A nanobody against a Micrococcaceae glutaredoxin

An isoleucine lies exposed on a β-strand of this target, a glutaredoxin from Micrococcaceae, offering a hydrophobic foothold among mostly polar neighbours. The binder is a nanobody, numbered sequentially along its chain. Every structure and outcome here is computed, with each effect judged from a predicted interface and none measured.

Target sequence: MALEVTVHTKDACGECVKTKNALNLRQVPHQTIHVADDQVEKIEQLRDIAEQMGVGATMPFVQVIDTTTGEAEQWFGHRPDKIVEHITTKRSRKQS

Starting nanobody: EVQLVESGGGLVQAGGSLRLSCVASGIIESRDGAAWYRQPPGNERDWVATIVGDLISYADSVKGRFTVSRDNAKNTLYLQMNSLEPEDTATYYCWDQDNRIWGQGTLVTVSS

Computed backbone of the complex, before any changes:
């Protein structure tokens, strides 16, 4: 289907586990990008993204792209409300 | 106020290359993503590619031929177009999703 879902994770991240579990229970295909502590450029990139969004860079970082419309969403943290709104609901509406 | 200006369009022979630029000006307070779209003559605007954070996604019709990149220091989004085909003829627009602003477009014409 048309959603590309990416989850950025880090070591020892309980909220990353919660997010991946929520996606897996809903059978949502997703790519995982693990960010190791020594990937300084990647960590700075994520911090810059969070700053531009006006939020903290608390992992996980989730990105969703609709490949039919080009629309994108992204958020930091475990956000079940965002998963429902931007992934679960969007997949259902496209099937209708 | 944010304003987007595309440049780099022109006439090119099939098989050729062009690099489009999209410069953002004004105060940019947040960004969810940016994208390239194109509108062929007499047709609807089609999605080309989206960049969100560090992730880039392409329409199937351009995968392997087009490359998106971004220079945040210059507030510039690029579209490198290689192996151009006549079907790529269109006005190309950049889109800032957070501010919901379109650029005015730059025309690309690919002759056979």
């Amino acid at each position: 289907m048309a959603l590309e879902v990416t989850v950025h994770t880090k070591d020892a991240c309980g909220e990353c586990v919660k997010t991946k579990n929520a996606l897996n229970l809903r059978q949502v295909p997703h790519q995982t990008i693990h960010v190791a502590d020594d990937q300084v450029e990647k960590i700075e990139q994520l911090r810059d993204i969070a700053e531009q969004m006006g939020v903290g860079a608390t992992m996980p970082f989730v990105q969703v792209i609709d490949t039919t419309t080009g629309e994108a969403e992204q958020w930091f943290g475990h956000r079940p409300d965002k998963i429902v709104e931007h992934i679960t609901t969007k997949r259902s509406r496209k099937q209708s | 106020e944010v304003q987007l200006v595309e440049s780099g369009g022109g006439l090119v022979q099939a098989g050729g290359s062009l690099r489009l630029s999209c410069v953002a000006s004004g105060i940019i307070e947040s960004r969810d993503g940016a994208a390239w779209y194109r509108q062929p003559p007499g047709n609807e605007r089609d999605w080309v590619a989206t960049i969100v954070g560090d992730l880039i996604s392409y329409a199937d019709s351009v995968k392997g031929r087009f490359t998106v990149s971004r220079d945040n220091a210059k507030n510039t989004l690029y579209l490198q177009m290689n192996s151009l085909e006549p079907e790529d003829t269109a006005t190309y627009y950049c889109w800032d999703q957070d501010n919901r602003i379109w650029g005015q477009g730059t025309l690309v014409t690919v002759s056979s």

That isoleucine is the target's I65, and the nanobody's CDR2 loop lies across it. Framework residues Y37 and W47 meet the target around T69, while Q97 in CDR3 hydrogen-bonds to the backbone of target A72. All substitutions are in the nanobody. Each variant is made from the current lead and compared with it, beginning with the starting design.

The first variant is G53→D. This CDR2 glycine only grazes the target's I49, Q63 and Q74. Predicted binding is much weaker. The model cannot place the variant with confidence, so there are no contacts to explain the result.

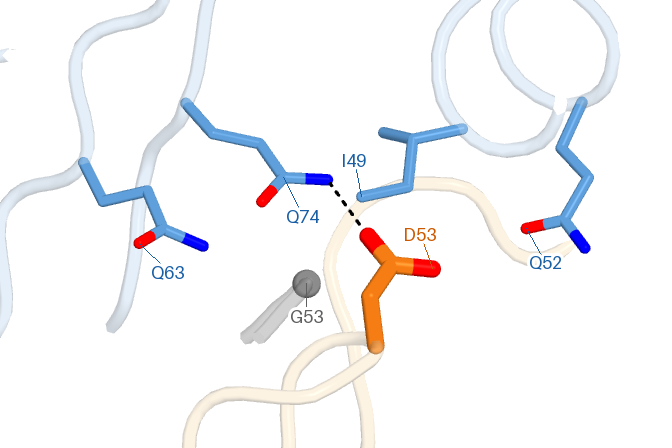
G53→D near target I49, Q63 and Q74, with the old side chain gray, the new one orange and target residues blue. Each close-up shows one of several predicted models, with close polar atoms joined by dashes; the discussion ignores those that don't recur across predictions.

G53→H puts an aromatic ring at the same lightly engaged position. By the model, this variant is less likely to bind. It too lacks a reliable pose; the ring may be awkward to accommodate, but that is a guess.

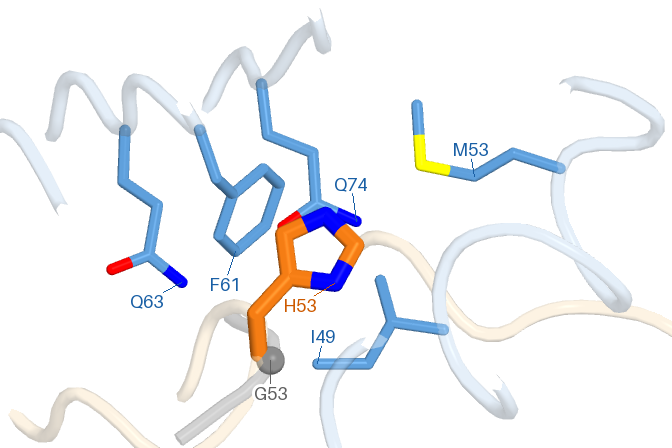
G53→H laid onto the earlier design's pose, near target I49, F61 and Q74.

Next comes V52→T + S57→F + Q97→R. In CDR2, V52 rests against target I65, A72 and Q74 and makes a backbone hydrogen bond to Q63, while S57 touches I65 and hydrogen-bonds to E4. The nanobody's Q97 holds target A72. Predicted binding becomes far weaker, and no dependable pose emerges. Adding a hydroxyl to a nonpolar contact could be costly, as could enlarging the other side chains, but the effects cannot be separated.

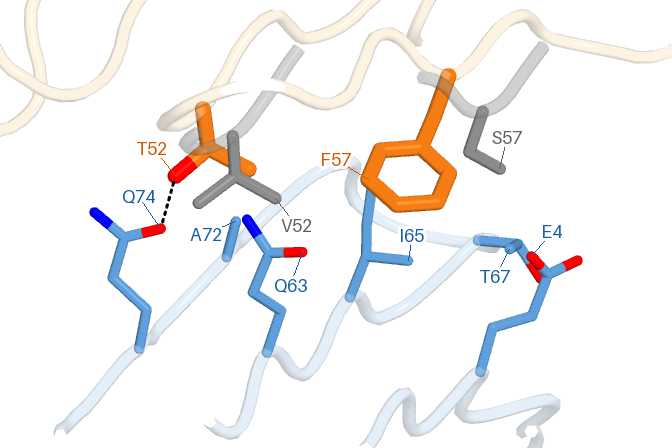
V52→T and S57→F, with target E4, Q63, I65 and A72.

L55→T shortens a CDR2 leucine that lies against the target's Q63 and I65. The model finds this variant much less likely to bind and settles on no pose. Threonine branches close to the backbone and probably lacks the reach to cover these residues.

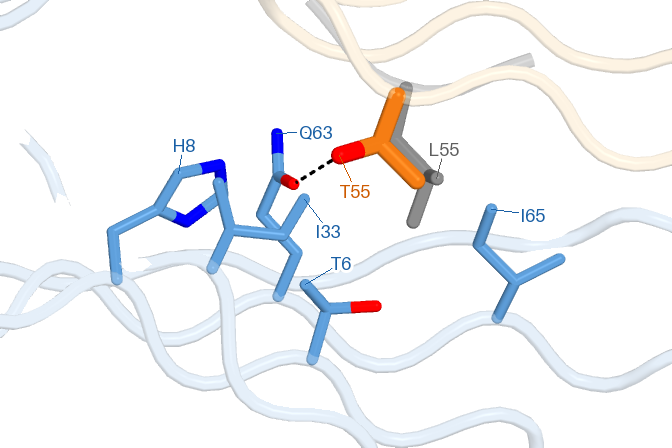
L55→T beside target T6, Q63 and I65.

T50→S removes a methyl group from a CDR2 threonine that contacts target I65 and hydrogen-bonds to the backbone of G70. Predicted binding is far weaker, with the placement uncertain. Serine keeps a hydroxyl, so the methyl probably matters, either by fitting against I65 or by orienting the hydrogen bond.

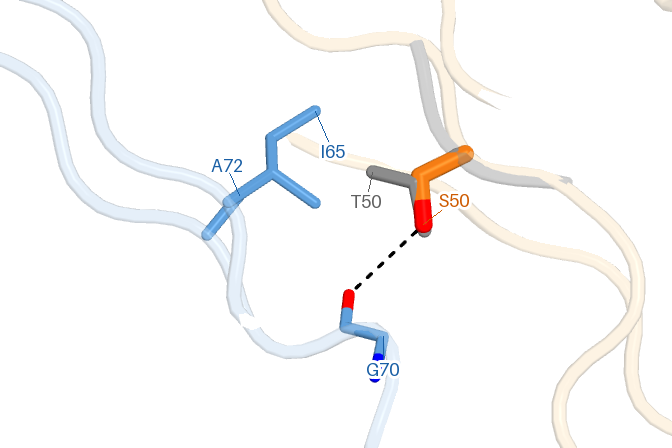
T50→S with target I65, G70 and A72.

L55→K exchanges the leucine on target Q63 and I65 for a longer, positively charged residue. Predicted binding is much stronger, and this variant becomes the current lead. The lysine keeps both contacts, lies along target E4 and forms a salt bridge with it, and hydrogen-bonds to T6. Its hydrocarbon stem appears to do the leucine's job while its amine reaches polar partners farther away.

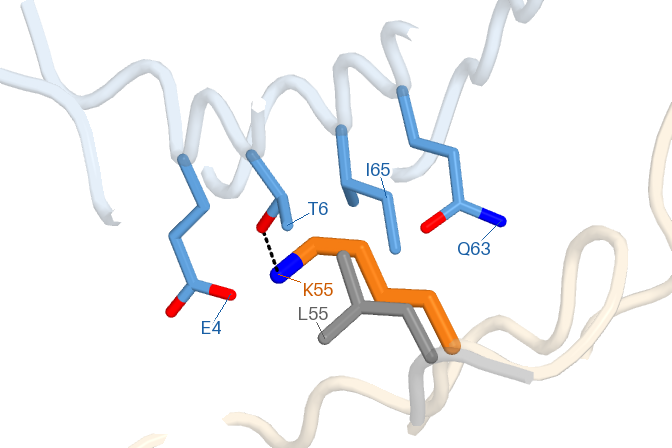
L55→K with target E4, T6, Q63 and I65.

D54→I replaces the neighbouring CDR2 aspartate, which forms a salt bridge with target K42, hydrogen-bonds to Q63 and touches Q45. The variant is far less likely to bind, by the model, and has no trustworthy pose. Isoleucine can supply neither the charge nor the side-chain hydrogen bond, which probably accounts for the loss.

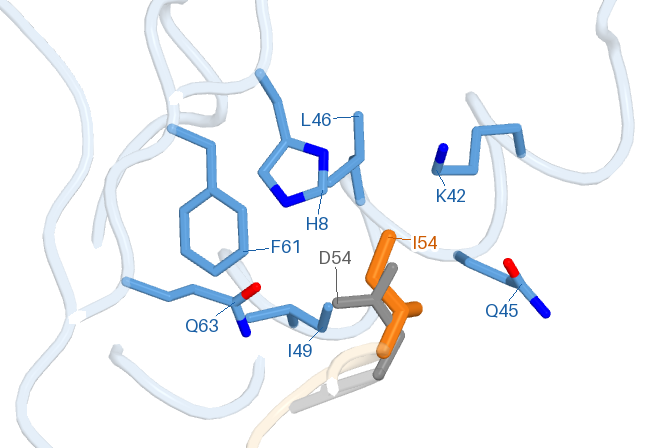
D54→I among target H8, K42, Q45 and Q63.

G53→D is now tried alongside K55, with the glycine still only brushing target I49, Q63 and Q74. Predicted binding is much weaker than for the current lead. The pose is again unresolved, leaving the cause unclear.

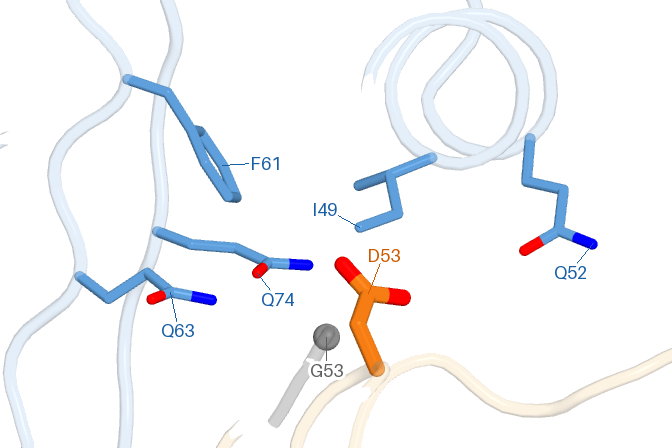
G53→D laid onto the earlier design's pose, near target I49, Q63 and Q74.

R31→M + G53→D + D54→I shifts the CDR2 aspartate by one position and removes a CDR1 arginine. R31 skims the target's Q52, M53 and Q74, G53 makes little contact, and D54 pairs with target K42 and Q63. The model rates this combination much less likely to bind. M31 finds no steady partner, D53 meets target I49 and hydrogen-bonds to Q74, and I54 rests on H8 and Q45. The salt bridge is gone, and the nanobody's V52 loses contact with target Q74. Since D54→I is harmful alone, the new aspartate plausibly fails to make up for the old one, though each substitution's share is unknown.

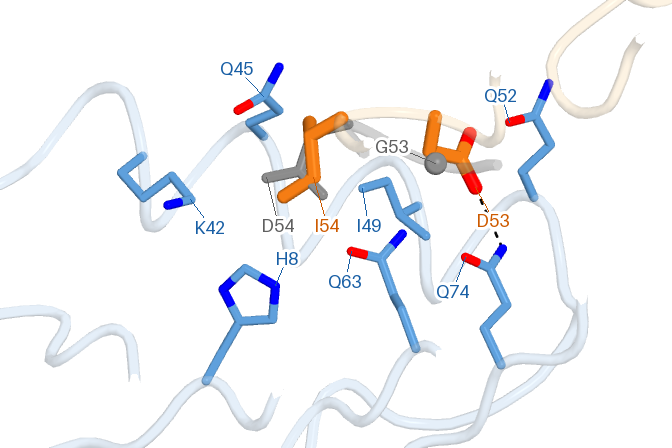
G53→D and D54→I, with target H8, K42, I49 and Q74.

In S30→T + D32→V + S57→F, the CDR1 residues S30 and D32 start with only glancing contact, to target Q52 and Q74 respectively. S57 touches target I65 and hydrogen-bonds to E4. The result is far weaker predicted binding. T30 settles against target Q52, V32 remains peripheral, and F57 contacts I65. However, the nanobody's V52 comes off I65, and K55 loses its contact and salt bridge with target E4. The phenyl ring may be crowding its neighbours, although no variant tests it alone.

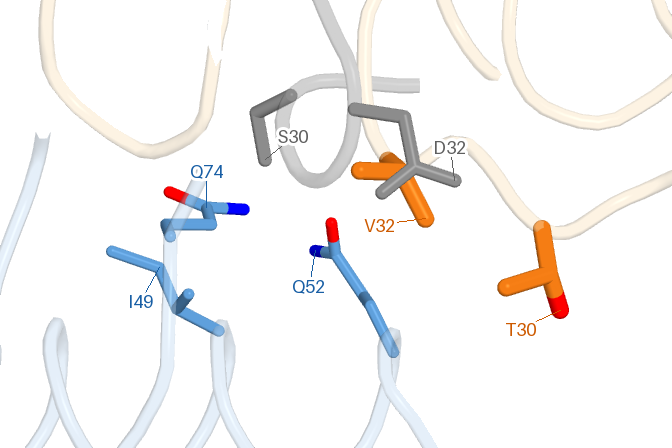
S30→T and D32→V near target I49, Q52 and Q74.

S30→P + D32→H + S57→A changes the same positions: the loosely engaged CDR1 pair and the serine on target E4 and I65. Predicted binding is stronger, and all three substitutions pass into the current lead. P30 lies against target Q52 and makes a backbone hydrogen bond to Q74. H32 touches and hydrogen-bonds to target E73, and A57 keeps the I65 contact while giving up the bond to E4. Elsewhere, the nanobody's T50, K55 and Q97 gain contact with target G70, T6 and E71 respectively.

Proline may steady CDR1, and histidine removes a negative charge that lay near target E73 in the starting design. Alanine may leave room for its neighbours. These are inferences, and the credit belongs to the set.

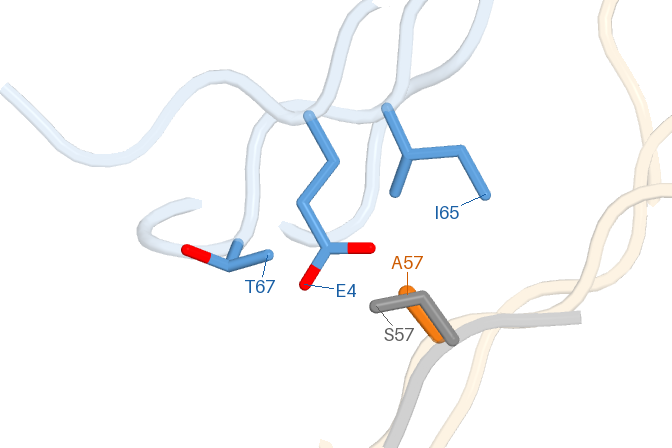
S57→A beside target E4, I65 and T67.

D54→I is applied to this new background, where the aspartate still engages target K42, Q45 and Q63. By the model, the variant is less likely to bind. The isoleucine fits against target H8, K42 and Q45 but makes no salt bridge or hydrogen bond, and the nanobody's H32 moves from target E73 to M53. Nonpolar contact seems a poor substitute for charge pairing here.

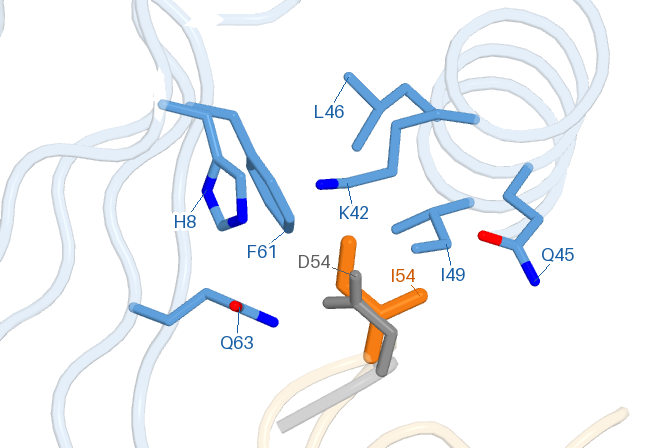
D54→I with target H8, K42, Q45 and Q63.

T50→I + V52→E + A57→I alters the CDR2 residues gathered on target I65. T50 also holds the target's G70, and V52 its Q63, A72 and Q74. Predicted binding is much weaker, and the model offers no convincing pose. The combination removes a hydroxyl, adds bulk and puts a charge on a hydrophobic patch, any of which could be responsible.

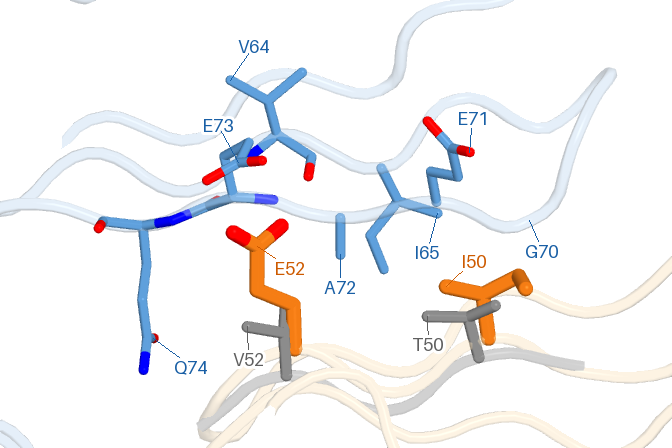
T50→I and V52→E laid onto the earlier design's pose, with target I65, G70 and A72.

V52→Q changes only the valine that covers target I65, A72 and Q74 and bonds through its backbone to Q63. The model makes binding far less likely. The glutamine keeps the Q63 bond and the A72 and Q74 contacts, and even adds a hydrogen bond to the backbone of target E73, but it leaves I65. The nanobody's H32 loses target E73 and its T50 no longer nestles against G70, although Q97 gains contact with A72. Compact nonpolar cover for I65 appears to be worth more than an extra hydrogen bond.

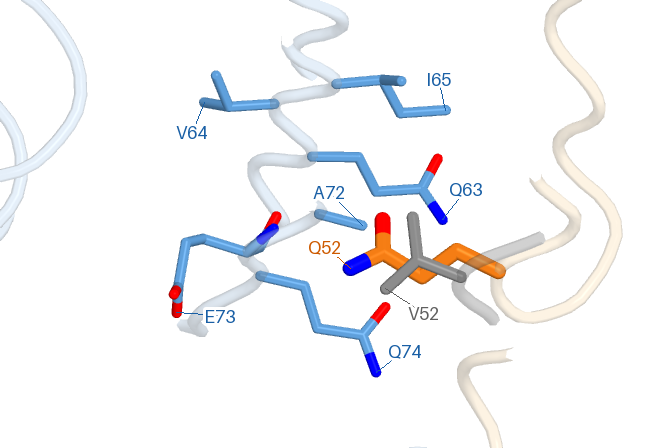
V52→Q with target Q63, I65, A72 and E73.

D54→S puts a small, neutral, polar residue in place of the aspartate bound to target K42 and Q63. Predicted binding is weaker. The serine only brushes Q63. The nanobody's R31 gains contact with target Q52, but H32 loses E73 and W47 loses T69. With both isoleucine and serine falling short, this position probably needs the carboxylate itself.

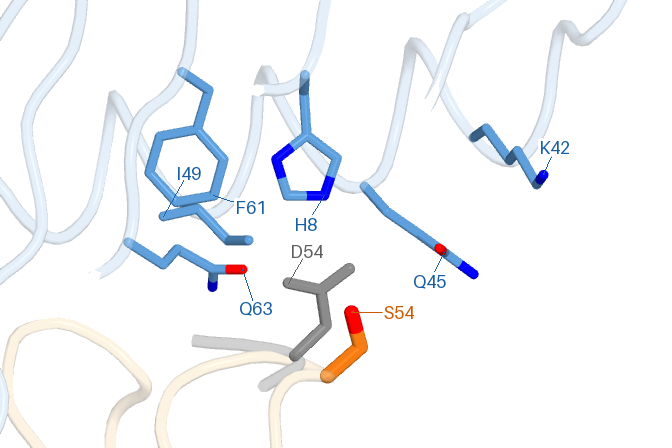
D54→S near target H8, K42 and Q63.

G53→D is made on the lead carrying P30, H32, K55 and A57, where the glycine still sits loosely by target I49, Q63 and Q74. Predicted binding is stronger, and the substitution is kept. D53 lies against target I49 and hydrogen-bonds to Q74, with D54 still beside it. The nanobody's H32 trades target E73 for Q52 and M53, and Q97 shifts its side-on contact from E71 to A72.

The same substitution fares badly on earlier leads, so its value depends on context. Perhaps removing D32 makes another negative charge nearby tolerable, but positions 30 and 57 also differ, and the contacts do not settle the matter.

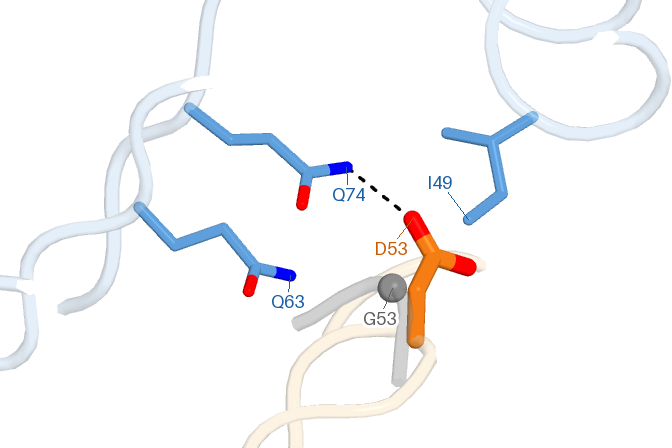
G53→D with target I49, Q63 and Q74.

This variant, carrying S30→P + D32→H + G53→D + L55→K + S57→A, is the best overall. Its interface is modelled with confidence, and its predicted binding is much stronger than that of the starting design.

Final nanobody: EVQLVESGGGLVQAGGSLRLSCVASGIIEPRHGAAWYRQPPGNERDWVATIVDDKIAYADSVKGRFTVSRDNAKNTLYLQMNSLEPEDTATYYCWDQDNRIWGQGTLVTVSS

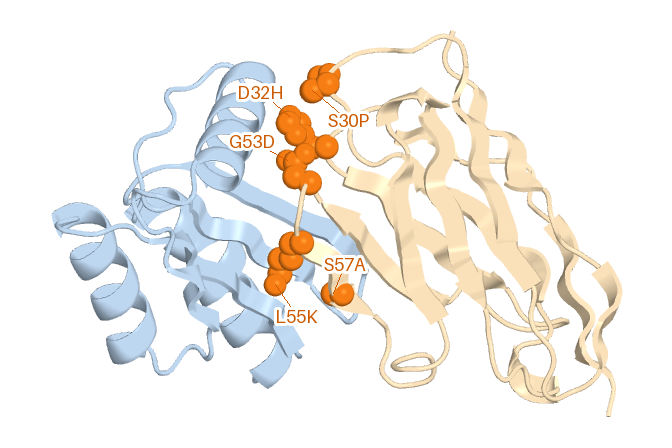
The whole final complex, with the target pale blue, the nanobody pale orange and the side chains that differ from the start as orange spheres.

Against this target, the predictions favor a CDR2 that covers I65 with compact side chains: threonine at nanobody position 50, valine at 52 and a small residue such as alanine at 57. Around that core, they favor aspartate at 54 to meet target K42, Q63 and H8, and lysine at 55 to stretch across target I65 and Q63 toward E4 and T6. Aspartate at 53, facing target I49 and Q74, helps only in the design that also has P30, H32 and A57. The nanobody's Y37, W47 and Q97 complete the interface along the target's T67 to A72, though none is varied alone.

The predictions argue against trimming nanobody position 50, shortening 55, making 52 polar or removing the charge at 54. Bulky residues at 57 also merit caution, though they appear only in combinations. An added hydrogen bond is unlikely to pay if it uncovers target I65, and a rejected substitution can be worth another try once its surroundings change.